# Nanobody substitutions against a ribonuclease P protein

The target is the ribonuclease P protein component from Magnetovibrio sp.

Target sequence: MPTVQSNSVTITRLKRRSDFVSITRRGQKWATPGLVLQSHRRKGAETTSRDGIRVGFTVTKKVGNAVIRNRARRRLKAVAGDIIATHGQDLTDYVLIGRAGTLKRPYALLVSDLKTAMQRLNAYRA

Starting nanobody binder (both chains are numbered sequentially): DVQLVESGGGLVQPGGSLRLSCAASESIFIGHSTAWYRQGPGEQRELVAVIFQEGGTNYADSVKGRFTISRDNAKNMVYLLMSNLRPEDTAVYYCNRIFIEPWGQGTQVTVSS

Predicted starting complex, target first:
């Protein structure tokens, strides 16, 4: 088991649609009651950027109107900021996808959902 | 929504020290990560230091050993103690939770002889 330094790598937002499409195609996903997590570890030509950990957020239109989706997105951003900042793997893309349950699920359970999904995708750094 | 207000910036000579403060309108620091960022002229905003929900800390390599982030839950404050300041530390400093918007006004730190 490697000895790992504290997570001081760069953490940035995924913004481009092409990046989201690539992660969907190349990555893995895990569904939980409060969110779906996608992850993809970047390799080779994909690592020409110094963007360390990248995190994206989407909420399907089925969740609600724009106000409801923005509230769900804000909850996803909060849980990602608390967990991926500590436990994210370098050179890894994460996409958190909001679901109907994202708004109502207690925050502690959203935290547990994200940790579980990261562990199941082998994208959790202890 | 909770508003975060930065203060404590100023003009300081190289090698000097400053303590920045991040005040919140309500008790939001317990149970959440809080970070300091900075943005120099013409540069992108960068993460400088983070204090995690459980109390652990982490720092950008450029400030490690010189800056200390801390939290005072009783006063509902997060601090950044900056020591041995260098001209390249000149920036507007912001506190926020990671990924959360909007940003506050920030506090200017200028390190100049």
């Amino acid at each position: 088991m490697p000895t790992v330094q504290s997570n001081s790598v760069t953490i940035t937002r995924l913004k481009r649609r092409s990046d989201f499409v690539s992660i969907t195609r190349r990555g893995q996903k895990w569904a939980t009651p409060g969110l779906v997590l996608q992850s993809h570890r970047r390799k080779g030509a994909e690592t020409t950027s110094r963007d360390g950990i990248r995190v994206g957020f989407t909420v399907t239109k089925k969740v609600g109107n724009a106000v409801i989706r923005n509230r769900a997105r804000r909850r996803l951003k909060a849980v990602a900021g608390d967990i991926i900042a500590t436990h994210g793997q370098d050179l890894t893309d994460y996409v958190l996808i909001g679901r109907a349950g994202t708004l109502k699920r207690p925050y502690a359970l959203l935290v547990s959902d994200l940790k579980t999904a990261m562990q199941r995708l082998n994208a959790y750094r202890a | 929504d909770v508003q975060l207000v930065e203060s404590g910036g100023g003009l300081v000579q190289p090698g000097g020290s400053l303590r920045l403060s991040c005040a919140a309108s309500e008790s939001i620091f317990i149970g959440h990560s809080t970070a300091w960022y900075r943005q120099g002229p013409g540069e992108q905003r960068e993460l400088v230091a983070v204090i995690f929900q459980e109390g652990g800390t982490n720092y950008a390599d450029s400030v490690k050993g010189r800056f200390t982030i801390s939290r005072d839950n009783a006063k509902n404050m997060v601090y950044l103690l900056m020591s041995n300041l260098r001209p390249e530390d000149t920036a507007v400093y912001y506190c926020n939770r990671i990924f959360i918007e909007p940003w506050g006004q920030g506090t200017q730190v200028t390190v100049s002889s």

All structures here are computed rather than measured, so read every effect on binding as a prediction.

## Variant 1

Problem: The starting binder is the incumbent, or best design so far. Its S33 makes a backbone hydrogen bond to target D82, its E54 grazes target T86, and its F99, in CDR3, nestles among target I11, R13, V55, F57, K77, A80 and G81. Would you expect S33->T, E54->D and F99->W together to help it engage the target?

Solution: No, they are predicted to hinder engagement. The binder's T33 adds a hydrogen bond to target G81's backbone, and its W99 keeps the same neighbors, but the pose shifts. Tryptophan may be too bulky for this pocket, though its effect is not isolated.

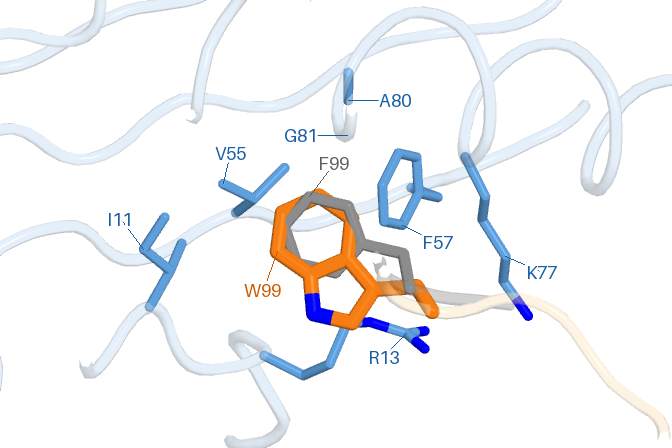
F99->W among target I11, R13, V55, F57, K77, A80 and G81, with the old side chain gray, the new one orange and target residues blue. The close-ups each come from a single predicted structure, whose polar contacts are dashed; the text goes by what most predictions agree on, which may be fewer bonds.

## Variant 2

Problem: Binder G31 and S33, in CDR1, lie beside target D82, which G31 brushes and S33 bonds to through its backbone. Binder E54 grazes target T86. After G31->S, S33->F and E54->Q, does the binder bind more or less avidly?

Solution: Far less avidly, the prediction suggests, and no reliable binding arrangement emerges. A phenyl ring at position 33 could crowd the target helix carrying D82, but the other substitutions may contribute.

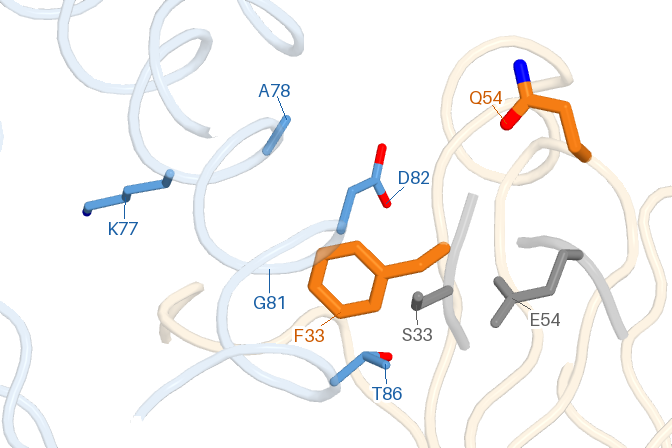
S33->F and E54->Q near target K77, A78, G81, D82 and T86.

## Variant 3

Problem: Binder S33 bonds to target D82, binder Y59 in CDR2 skims target S8, and binder F99 fills the pocket around target V55 and F57. Is the variant with S33->N, Y59->L and F99->H predicted to bind more strongly?

Solution: No, it is predicted to bind much more weakly, with its placement uncertain. Polar histidine in a largely hydrophobic pocket is a plausible cause, although these substitutions cannot be separated.

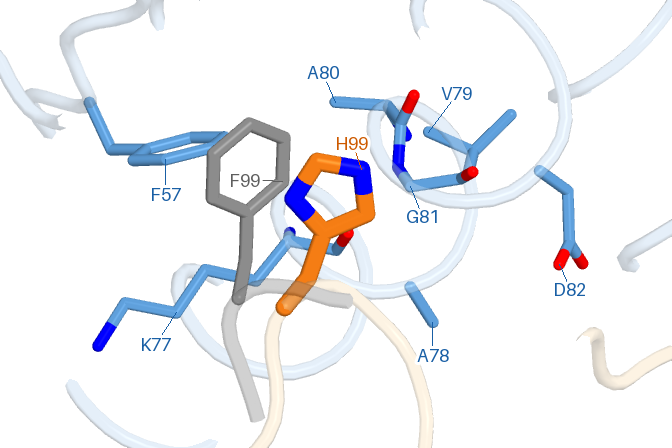
F99->H, laid onto the incumbent's pose, near target F57, K77, A80 and G81.

## Variant 4

Problem: Binder I98, in CDR3, rests against the target helix at G81. Is the effect of I98->L on affinity positive, negative, or null?

Solution: Negative, as modeled. Binder L98 still meets target G81, but the pose moves. The binder gains contacts with target V9, I11 and G81, while its E101 loses a backbone hydrogen bond to target R74. Leucine branches farther from the backbone than isoleucine, which may fit poorly against this helix.

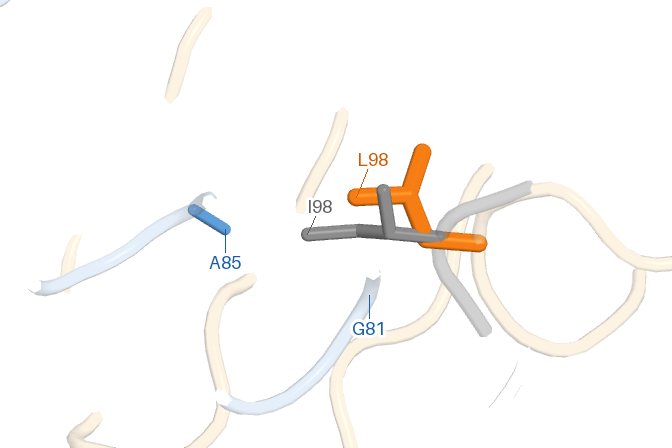
I98->L beside target G81 and A85.

## Variant 5

Problem: Binder I98 lies on target G81, where the lack of a side chain leaves the helix backbone exposed. What is your call on I98->H: keep, cut, or indifferent?

Solution: Cut; predicted binding worsens sharply, and the complex cannot be modeled with confidence. A rigid, polar ring probably suits this close approach much less than a compact aliphatic group.

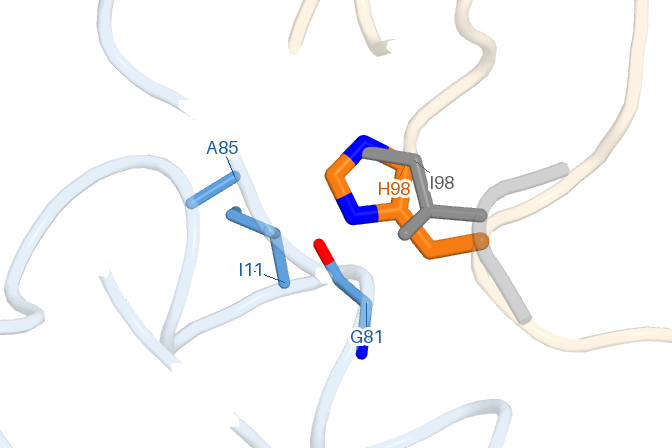
I98->H near target I11, G81 and A85.

## Variant 6

Problem: Binder S33 bonds to target D82, and binder I98 touches target G81. Binder N58, in CDR2, leans on target N7 and hydrogen-bonds to its backbone. Should S33->T, N58->S and I98->V help the binder engage the target?

Solution: Yes, they are predicted to help, and this variant becomes the incumbent. Binder T33 keeps the original bond and adds one to target D82's backbone, a residue that binder Q53 now also touches. Binder S58 gives up target N7 and only brushes S8 and V9, while binder V98 stays on target G81. Threonine's added bond or valine's compactness could explain the gain, but neither is isolated.

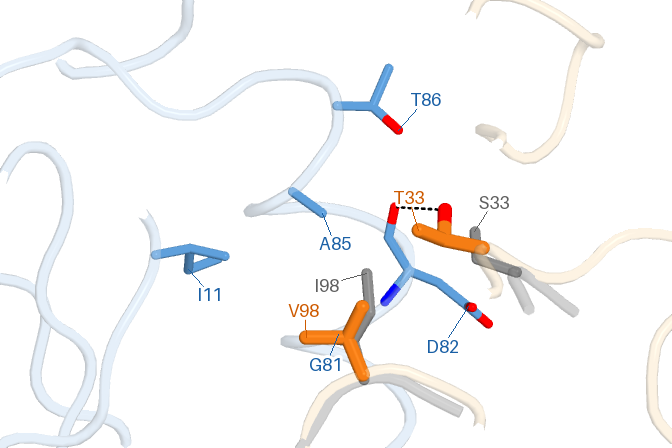
S33->T and I98->V near target I11, G81, D82, A85 and T86.

## Variant 7

Problem: Binder S58 and Y59 lightly touch target S8 and V9, and binder I100, in CDR3, rests on target K77 and A78. After S58->D, Y59->D and I100->M, is binding more or less avid?

Solution: Much less avid, according to the prediction, which yields no dependable pose. Adjacent carboxylates may be costly to strip of water beside hydrophobic target V9, though this variant alone cannot assign blame.

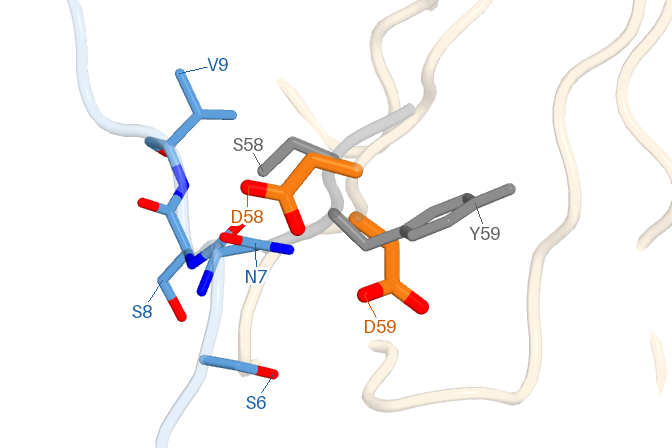
S58->D and Y59->D, laid onto the incumbent's pose, beside target S6, N7, S8 and V9.

## Variant 8

Problem: Binder F52, in CDR2, lays its ring against target A85 and T86. Is the F52->S variant predicted to bind more strongly?

Solution: Yes, it is predicted to bind more strongly, and becomes the incumbent. Binder S52 still touches target T86, binder V98 now reaches target A85, and binder Y59 forms backbone-to-backbone hydrogen bonds with target N7 and V9. Binder I100 loses target K77. Removing the ring seems to let neighboring parts of the binder settle closer.

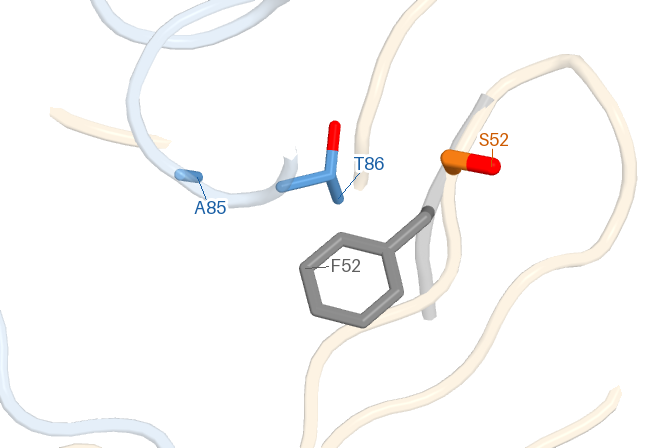
F52->S beside target A85 and T86.

## Variant 9

Problem: Binder V50, in CDR2, contacts target V9, binder F99 occupies its pocket, and binder I100 touches target A78. Is the combined effect of V50->I, F99->Q and I100->V on affinity positive, negative, or null?

Solution: Strongly negative in the prediction, with no convincing docked arrangement. Glutamine would bring a polar amide among target I11, V55 and F57, making it the likeliest culprit, though not a proven one.

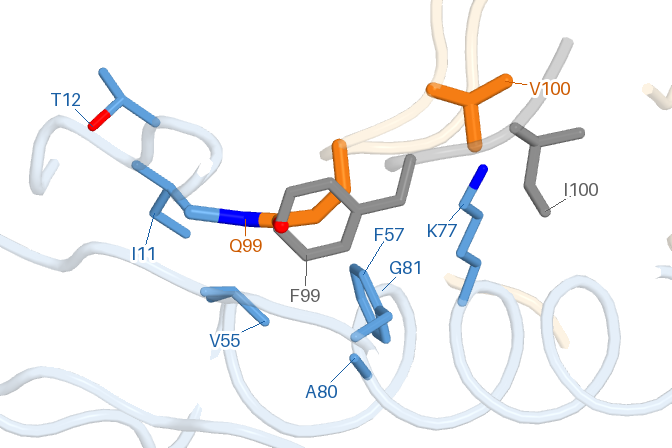
F99->Q and I100->V near target I11, V55, F57, K77, A80 and G81.

## Variant 10

Problem: Binder F99 spans target strand residues I11, R13, V55 and F57 and helix residues K77, A80 and G81. Give a call on F99->L: keep, cut, or indifferent?

Solution: Cut; predicted binding worsens. Binder L99 no longer reaches target F57 or K77, and binder L47, V50 and S58 all lose target V9. Hydrophobicity alone appears insufficient: the pocket seems to need phenylalanine's reach and flat shape.

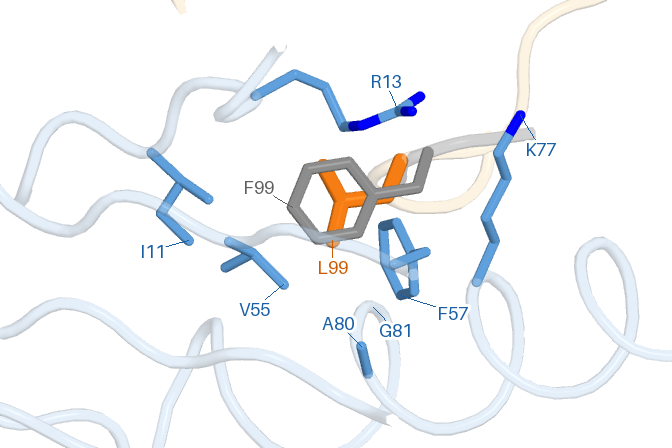
F99->L among target I11, R13, V55, F57, K77, A80 and G81.

## Variant 11

Problem: Binder Y59 touches target S6 and pairs its backbone with those of target N7 and V9. Would you expect Y59->G to help engagement?

Solution: No, predicted engagement is about the same, and the incumbent stays. Binder G59 holds no lasting contact, binder S58 loses target V9, and binder D61 loses a hydrogen bond to target S8. The contacts do not explain why these losses cost so little.

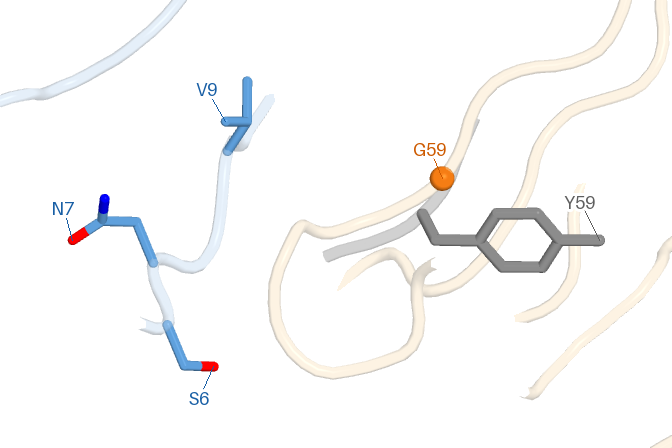
Y59->G near target S6, N7 and V9.

## Variant 12

Problem: In the incumbent, binder I100 touches only target A78. After I100->M, does the binder bind more or less avidly?

Solution: More avidly, the model suggests, so this variant becomes the incumbent. Binder M100 extends across target R74, K77 and A78, and binder E101 regains its backbone hydrogen bond to target R74. Long, flexible methionine probably lies well along the nonpolar stems of arginine and lysine. This also points to the aspartates as the trouble in variant 7.

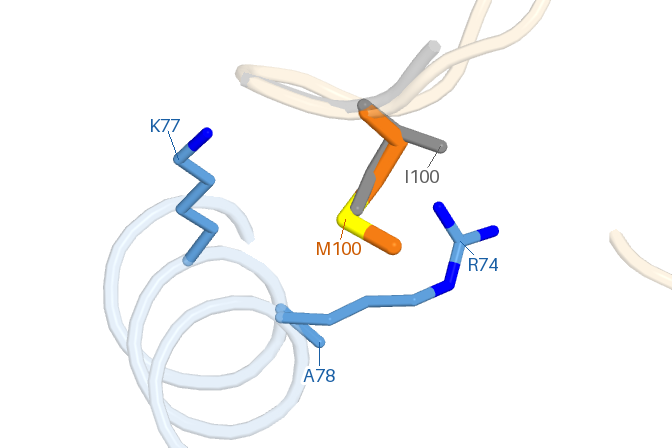
I100->M against target R74, K77 and A78.

## Variant 13

Problem: Binder Y59 hydrogen-bonds to target N7 and V9, backbone to backbone. Is the Y59->W variant predicted to bind more strongly?

Solution: No, its predicted binding is comparable, and the substitution is not kept. Binder W59 preserves those bonds, while framework residue L47 loses target V9. A larger ring presumably adds little where the contact runs through the backbone.

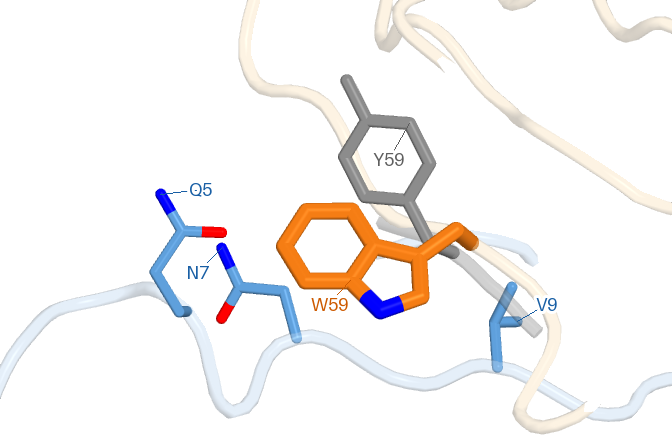
Y59->W near target Q5, N7 and V9.

## Variant 14

Problem: Binder S52 contacts target T86, binder S58 contacts target V9, and binder F99 sits in its pocket. Taken together, are S52->K, S58->E and F99->W positive, negative, or null for affinity?

Solution: Strongly negative, as computed, and the pose shifts. Binder K52 keeps target T86, but binder E58 finds no stable partner and binder W99 lacks the contact with target K77. Hydrogen bonds from binder Y59 to target V9 and binder D61 to target S8 also disappear. Extra bulk or charge may displace the binder, with no one substitution clearly responsible.

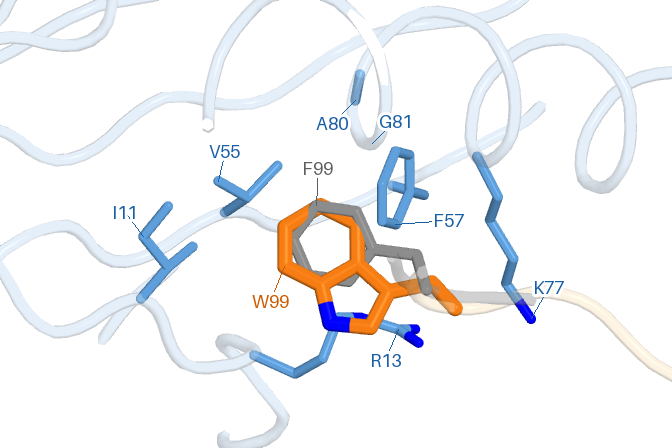
F99->W among target I11, R13, V55, F57, K77, A80 and G81.

## Variant 15

Problem: Binder G56, in CDR2, has no consistent contact with the target. What is your call on G56->I: keep, cut, or indifferent?

Solution: Indifferent; predicted binding is essentially flat, so the incumbent stands. Binder I56 reaches target T86, but this contact may be too peripheral to matter.

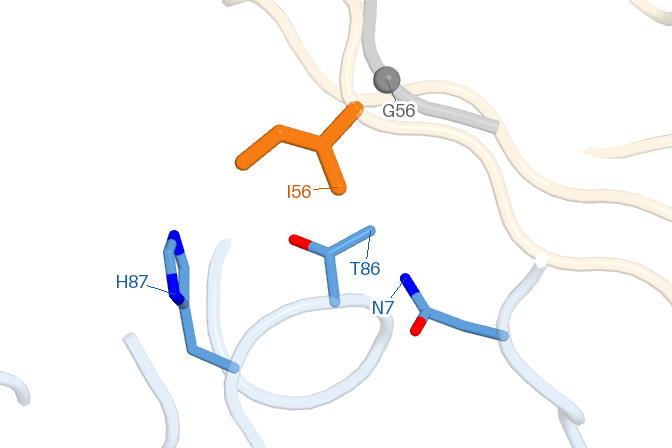
G56->I near target N7, T86 and H87.

## Variant 16

Problem: Binder G31, in CDR1, only skims target D82. Would you expect G31->L to help the binder engage the target?

Solution: No, modeled engagement seems unaffected, and the substitution is not carried forward. Binder L31 likewise just brushes target D82, so its side chain probably finds little surface to bury.

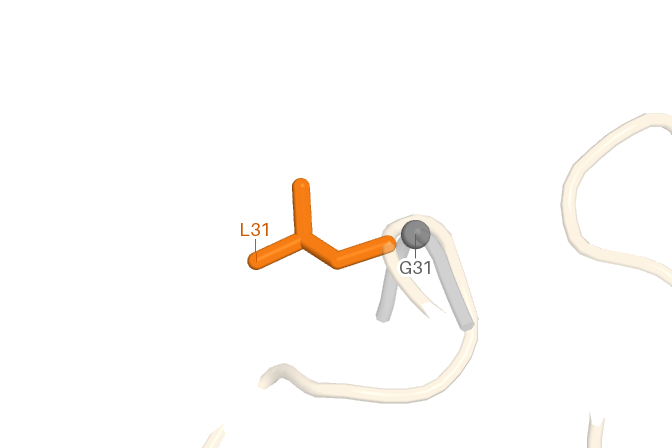
G31->L, with no target residue close enough to be drawn.

## What this target wants from a binder

The best design is variant 12, carrying S33->T, F52->S, N58->S, I98->V and I100->M. It is predicted to bind far better than the starting nanobody, with a confidently modeled interface.

Final sequence: DVQLVESGGGLVQPGGSLRLSCAASESIFIGHTTAWYRQGPGEQRELVAVISQEGGTSYADSVKGRFTISRDNAKNMVYLLMSNLRPEDTAVYYCNRVFMEPWGQGTQVTVSS

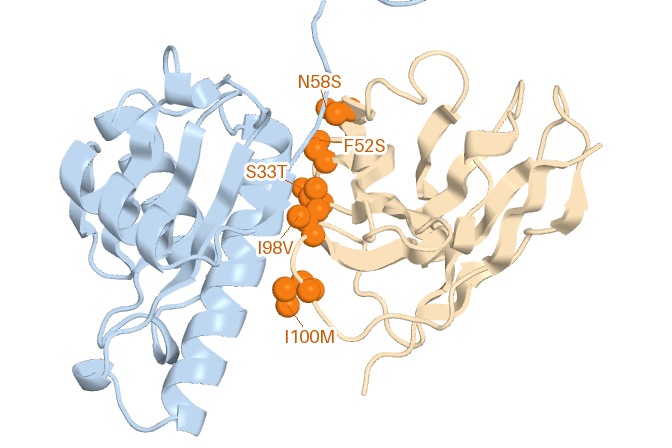
The whole final complex, with the target pale blue, the binder pale orange and the side chains that differ from the start as orange spheres.

The predictions favor a hydrophobic CDR3 anchor. Phenylalanine at binder position 99 fills the pocket between the target's strands and helix, and every variant replacing it fares worse. Beside it, they favor compact, beta-branched valine or isoleucine at 98, against target G81, and flexible methionine at 100, along target R74, K77 and A78.

Target D82 is the polar focus, taking hydrogen bonds from binder H32 and T33 and a salt bridge from binder R97. Small serine is favored at binder position 52, facing target T86. Binder L47, V50 and S58 cover target V9, while binder 59 pairs with the nearby backbone. Individual substitutions tried at binder 31, 56 and 59 make little predicted difference.

The predictions argue against leucine or histidine at binder position 98, and against leucine at 99 or phenylalanine at 52. More tentatively, since these appear only in combinations, avoid polar residues or tryptophan at 99, a large ring at 33, and acidic side chains at 58 and 59.